A protein surface that mixes hydrophobic side chains with charged and polar ones poses two problems for a binder, which must cover the nonpolar patches while leaving nearby polar groups with either a partner or access to water. Here the surface belongs to a SWIM-type domain-containing protein from Pentapetalae, and the binder is a lysine-rich, 65-residue minibinder with two helices. Every structure described is a model, and every effect on binding comes from calculation, not from experiment.

Target sequence: MESLPSSSSNHHNHHHHRYRRLTPTQPLADRIFRALSHHLLLLHRRDTTFYVLGATCNVYTVTISTTPSCSCPDRTTPCKHILFVLIRVLGVSIDDTCLYRRRLRPRHLQRLLNLPISTEVLATSEVREMFHQLFSQQPKRSSPVIIKVSL

Starting binder: QKSLAEKYKERFEKRFKLLQKLFNLLKKNGASKKQLKKKQKEMKQFFKNYPKEYKQIKKFEKRLQ

Here is the predicted structure of the unmutated complex.
């Protein structure tokens, strides 16, 4: 069983690994592109939870566990906010296969979470201080998405 | 301490390098010419947006003070 591009072909046969199993699908590539090109900033990290400021000043909560999750309305996983944290905050290479999976292996997760985060994506100290004030003063909040940094 | 303009420039350059790496990964691994042209167009737009994005960030930062 081989094949070059023929795993879905009408030919009997051959089993070769397809080139695109090593490449993100187009929808994933689009989400990676948005994670890199959109203006996203890190507000705060608490353990495995990352608070991400979006361009519309909404705050999204990203949890990096074996099943990464995000509070954004986009139910596609990984969403751009998860990809932002993995790639720009935690330094995961864009060719790392963990970006293509819905689940992270526990050993890989442990290694990623113990690395120093990139400081270039941090919001300014003034924005982070405002976030901490708003976050600590919002006890009735059921969803972090409702936190909006005031302009 | 770095100015807002210098911090923004460094962020922009790192984002661009990562976008180039994504493009090269797609090209090396057989993305169609149509897909590659779409990404090239999006990368050109990313460059064209740089002055506008910087102005918006300055306005945002000013309002927080």
């Amino acid at each position: 069983m081989e094949s070059l591009p023929s795993s879905s072909s009408n030919h009997h046969n051959h089993h070769h690994h397809r080139y695109r199993r090593l490449t993100p699908t187009q929808p994933l590539a689009d989400r990676i592109f948005r994670a890199l090109s959109h203006h996203l900033l890190l507000l705060h990290r608490r353990d495995t939870t990352f608070y991400v400021l979006g361009a519309t000043c909404n705050v999204y909560t990203v949890t990096i566990s074996t099943t990464p999750s995000c509070s954004c309305p986009d139910r596609t996983t990984p969403c751009k906010h998860i990809l932002f944290v993995l790639i720009r905050v935690l330094g995961v290479s864009i060719d790392d296969t963990c970006l293509y999976r819905r689940r992270l292996r526990p050993r890989h997760l442990q290694r990623l979470l113990n690395l120093p985060i990139s400081t270039e994506v941090l919001a300014t100290s003034e924005v982070r201080e405002m976030f901490h004030q708003l976050f600590s003063q919002q006890p009735k909040r059921s969803s972090p998405v409702i936190i909006k940094v005031s302009l | 301490q770095k100015s807002l303009a210098e911090k923004y420039k460094e962020r922009f350059e790192k984002r661009f390098k990562l976008l180039q790496k994504l493009f090269n990964l797609l090209k090396k691994n057989g993305a169609s010419k149509k897909q590659l042209k779409k990404k090239q167009k999006e990368m050109k737009q990313f460059f064209k947006n740089y002055p506008k994005e910087y102005k918006q960030i300055k306005k945002f930062e000013k309002r927080l003070q």

Each variant is compared with the reference, meaning the best design so far. The first reference is the starting binder, which the modelling cannot place on the target with confidence.

## Variant 1

The swap F46→W, in the binder's second helix, leaves predicted binding about the same. The original phenylalanine has no reliable contacts to compare, whereas the tryptophan rests against target S37 and hydrogen-bonds to its backbone. An indole offers a donor that a phenyl ring lacks, but this brings no clear gain, and the swap is not kept.

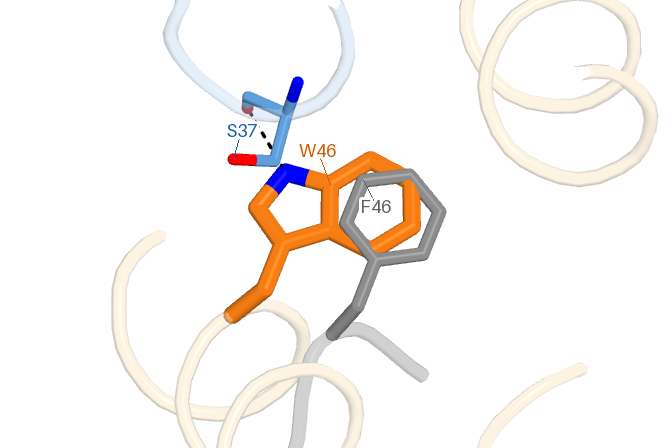
F46→W beside target S37, with the old side chain in gray, the new one in orange and target residues in blue. Here and below, any dashes link polar atoms that lie close in one sampled model; only those that persist from model to model count as bonds in the text.

## Variant 2

With L19→F in the first helix, predicted binding is weaker. Neither version has a dependable pose, so contacts offer no explanation. Both residues are hydrophobic, which suggests that size or shape matters here. L19 stays.

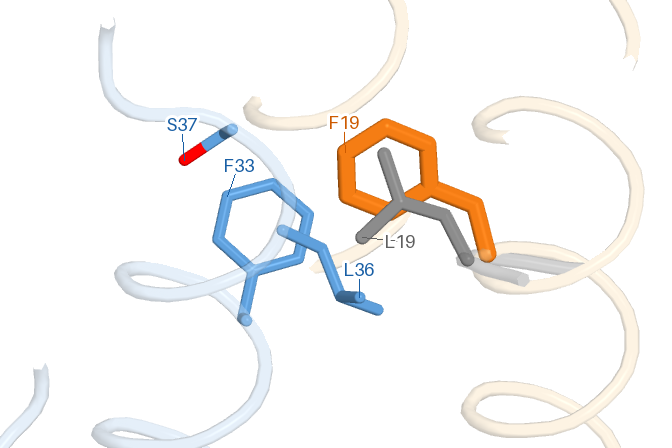
L19→F with target F33, L36 and S37.

## Variant 3

The variant carrying L22→T is expected to be a weaker binder, and is dropped. Its placement is uncertain, but threonine is smaller, more polar and less favorable in a helix than leucine, and any of these could contribute.

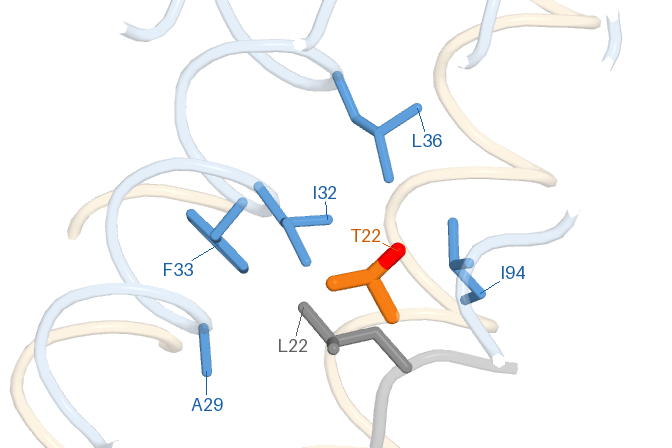
L22→T with target A29, I32, F33, L36 and I94.

## Variant 4

L18→F, also in the first helix, gives weaker predicted binding. No trustworthy contacts are available for either residue. As at position 19, a rigid ring may be a poor substitute for a branched aliphatic chain, and the leucine is retained.

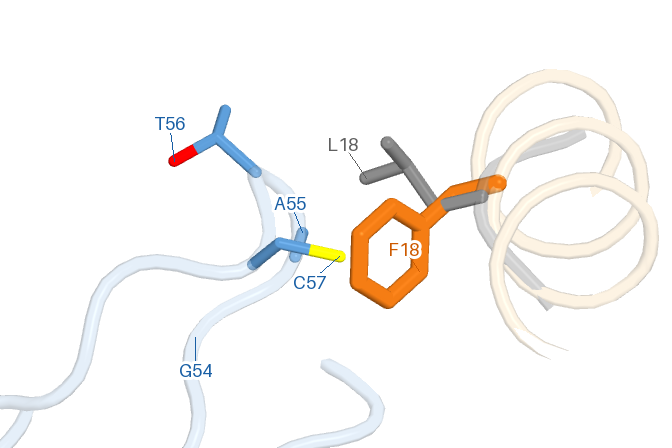
L18→F near target G54, A55, T56 and C57, with the old binder overlaid on the new pose.

## Variant 5

After L26→N, predicted binding is weaker than for the reference. The binding geometry remains unresolved. Exchanging leucine for a small amide removes nonpolar surface and may loosen the first helix, so the cost could lie in either packing or folding. The swap is discarded.

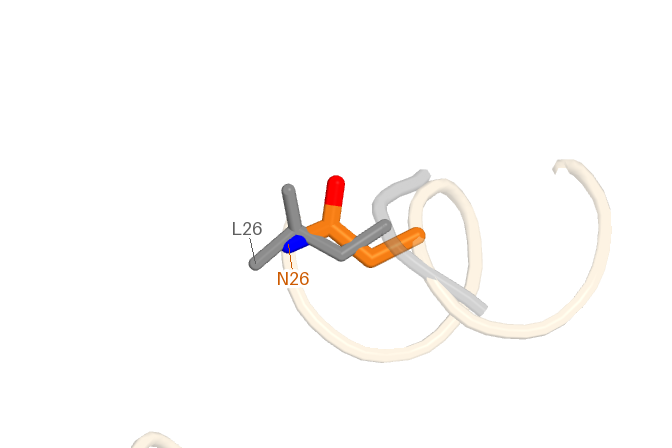
L26→N, with the old binder overlaid on the new pose and no target residue near enough to draw.

## Variant 6

Combining E53→F and F60→L in the second helix yields what is expected to be a weaker binder. One swap replaces a charge with a ring, and the other shrinks a hydrophobic side chain. Their effects cannot be separated, no reliable pose emerges, and neither is kept.

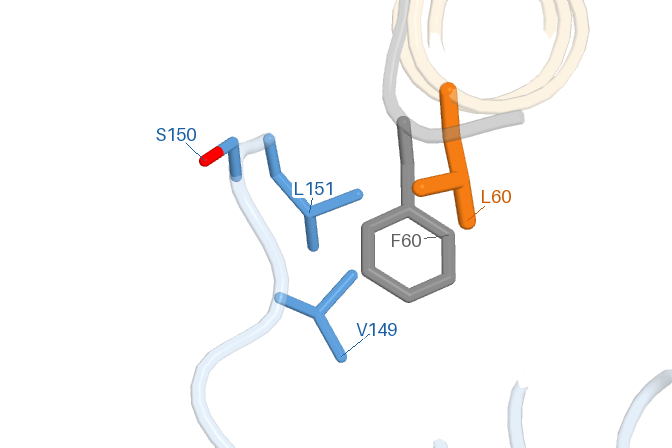
F60→L near target V149, S150 and L151, with the old binder overlaid on the new pose.

## Variant 7

For N29→S, at the end of the first helix, predicted binding is essentially unchanged. One small polar residue replaces another, and the binder's position is still in doubt. The reference keeps N29.

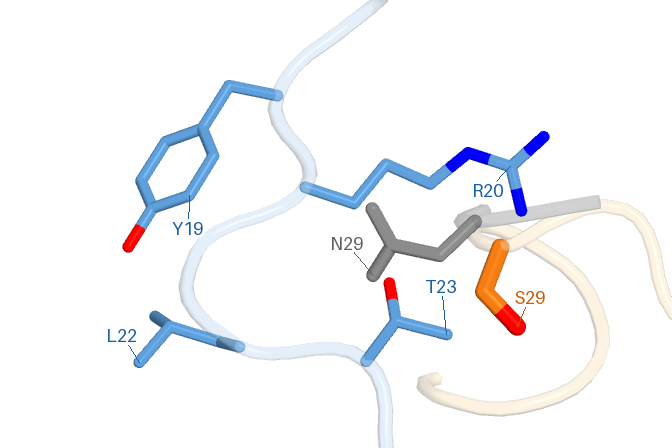
N29→S with target Y19, R20, L22 and T23.

## Variant 8

N29→A together with F60→M makes little difference to predicted binding. Methionine preserves hydrophobic character at position 60, and the asparagine amide again appears dispensable, although opposing effects could cancel. There are no credible contacts to decide the matter, and the pair is set aside.

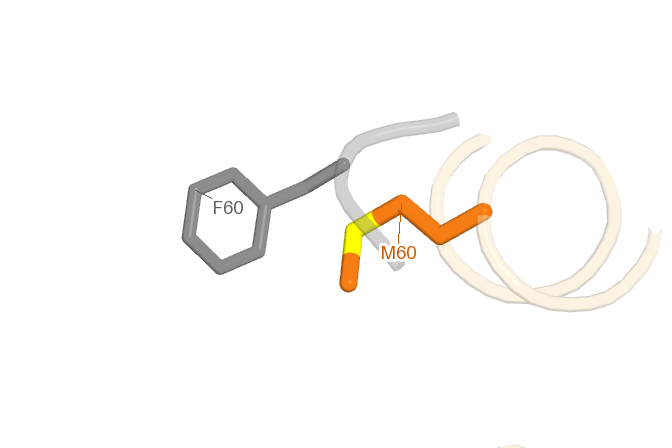
F60→M, with the old binder overlaid on the new pose and no target residue within drawing range.

## Variant 9

When R15→F is paired with E53→Q, predicted binding is weaker. Each helix loses a charged side chain capable of hydrogen bonding, and only glutamine remains polar. With the complex poorly defined, the loss cannot be assigned to either swap, and both are dropped.

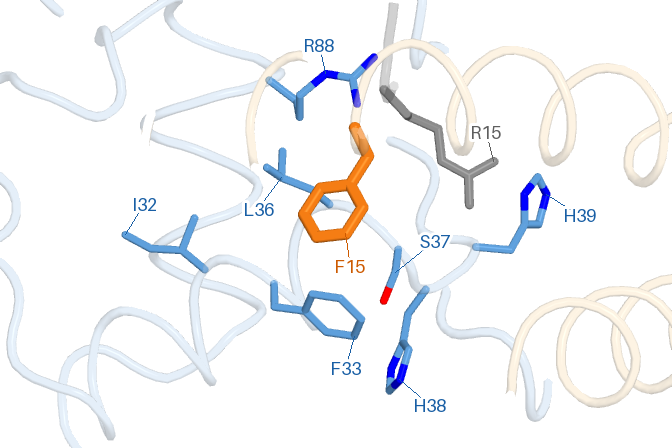
R15→F with target F33, L36, S37, H39 and R88 among the surrounding residues.

## Variant 10

The double swap L26→T and N29→F is expected to make a weaker binder and is not adopted. The pose is again unreliable. Losing L26 was already unfavorable in variant 5 and might account for this result, but the new ring could also contribute.

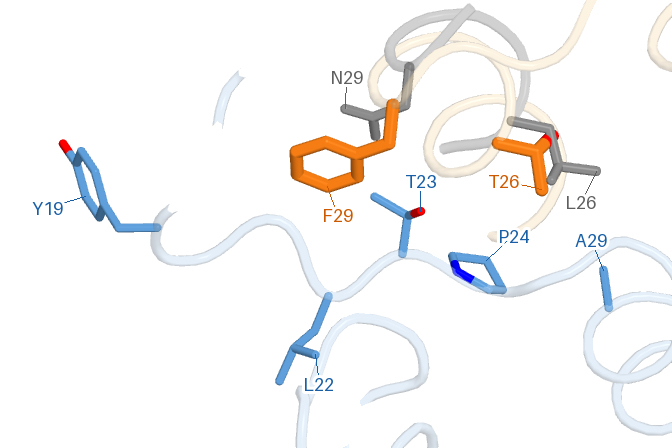
N29→F and L26→T with target Y19, L22, T23, P24 and A29.

## Variant 11

On its own, E53→L gives weaker predicted binding. No dependable contacts explain why. The single swap does isolate this position, suggesting that glutamate's charge or hydrogen bonding is worth more here than added nonpolar surface. E53 remains.

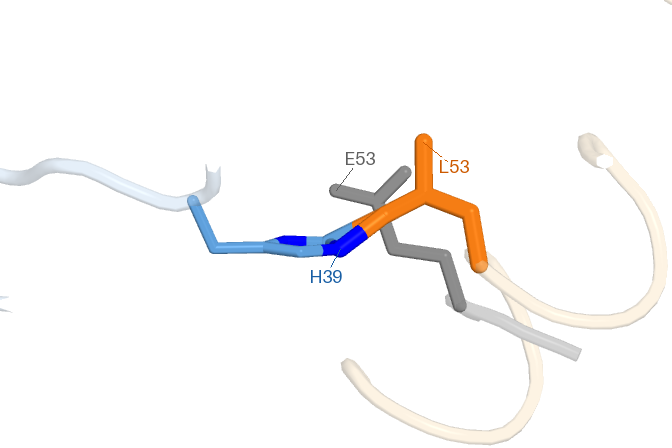
E53→L beside target H39.

## Variant 12

With R11→K and E53→R, predicted binding is weaker, and the reference stands. The first swap keeps a positive charge but gives up the guanidinium group, while the second reverses a charge. Neither can be singled out from an uncertain model, though every variant lacking E53 has fared worse.

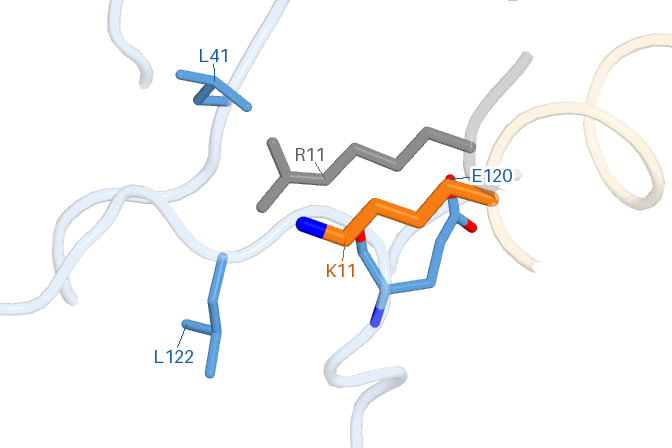
R11→K with target L41, E120 and L122.

## Variant 13

L26→Y is expected to produce a weaker binder, so it is not kept. Contacts again cannot be assigned. Since smaller polar residues and a larger aromatic one have all accompanied losses, this position plausibly prefers an aliphatic side chain of about leucine's size.

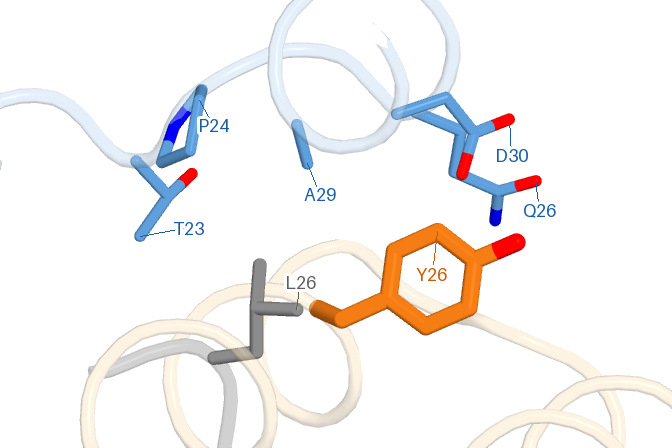
L26→Y with target T23, P24, Q26, A29 and D30.

## Variant 14

With L25→F and N29→Q, predicted binding is stronger. Where the reference had no settled placement, F25 now lies against target P24, I94, D95 and Y100, and Q29 touches P24 and makes a backbone hydrogen bond to T23. A broad ring suits proline, isoleucine and tyrosine neighbors, and the two residues may together anchor this end of the first helix. Neither is tested alone, so the credit belongs to the pair, and this variant becomes the reference.

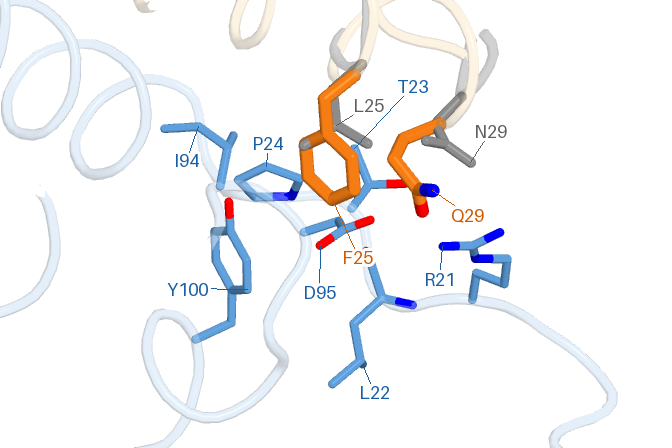
L25→F and N29→Q with target T23, P24, I94, D95 and Y100 among the surrounding residues.

## Variant 15

The charge reversal K21→E, in the first helix, makes predicted binding much stronger. Lysine and glutamate alike only graze target I94, so direct contacts do not explain the gain. Glutamate may ease repulsion within the lysine-rich binder, or between it and the target's many basic residues, but this is conjecture. The swap joins the reference.

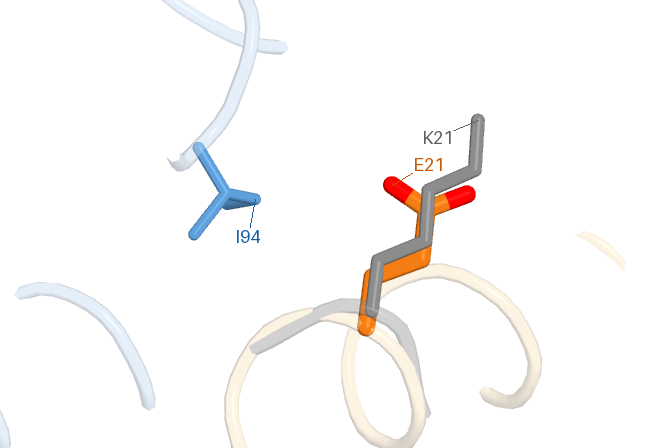
K21→E beside target I94.

## Variant 16

The variant with Q35→Y, in the second helix, is expected to be a stronger binder. Glutamine touches target Q26, whereas tyrosine extends across Q26, A29 and D30 and hydrogen-bonds to D30. A close approach between the like charges of binder E42 and target D30 also disappears. Tyrosine probably suits this partly polar patch because it combines a packing surface with a hydroxyl donor. The swap is kept.

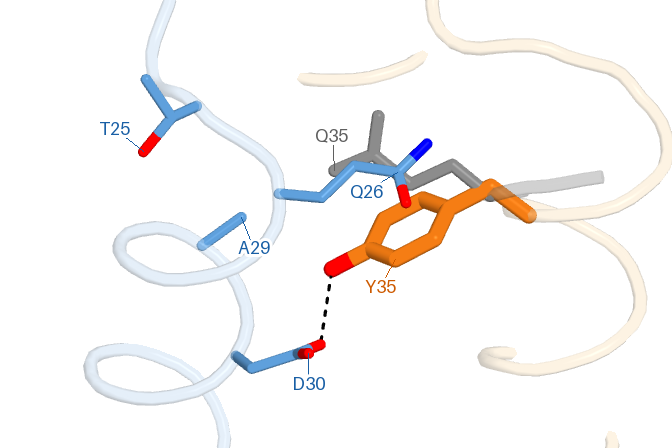
Q35→Y with target T25, Q26, A29 and D30.

## What the target wants

The best design carries K21→E, L25→F, N29→Q and Q35→Y. Its predicted binding is much stronger than that of the starting binder, and its interface is modelled with confidence.

Final binder: QKSLAEKYKERFEKRFKLLQELFNFLKKQGASKKYLKKKQKEMKQFFKNYPKEYKQIKKFEKRLQ

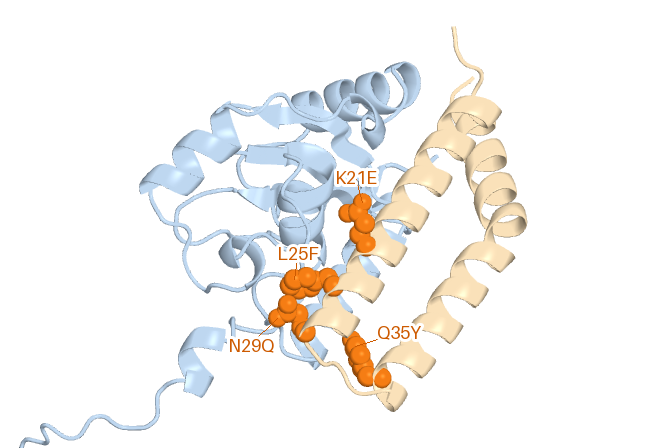
The whole final complex, with the target in pale blue, the binder in pale orange and side chains that differ from the start as orange spheres.

The predictions favor leucines at binder positions 18, 19, 22 and 26, which together cover target A29, I32, F33, L36 and I94. Next to them, they favor the pairing of aromatic F25, against target P24, I94 and Y100, with polar Q29 at target T23. Target D30 is met by a hydrogen bond from binder Y35 and a salt bridge from K39, while binder M43 adds nonpolar contact with target F33.

Farther along, binder R11 hydrogen-bonds to the backbone of target E120 and L122, and R15 to that of S37, so long donor side chains appear suitable, although R15 lies near the like charge of target R88. Binder Y8, E53 and I57 surround target H39, with glutamate the favored residue among those tried at 53. Hydrophobic F60 and L64 of the binder between them cover target C57, V127, M130, V149 and L151. At position 21, on the interface's edge, glutamate is strongly favored over lysine.

The predictions argue against aromatic rings at binder positions 18, 19 and 26, small polar residues at 22 and 26, and loss of the acid at 53.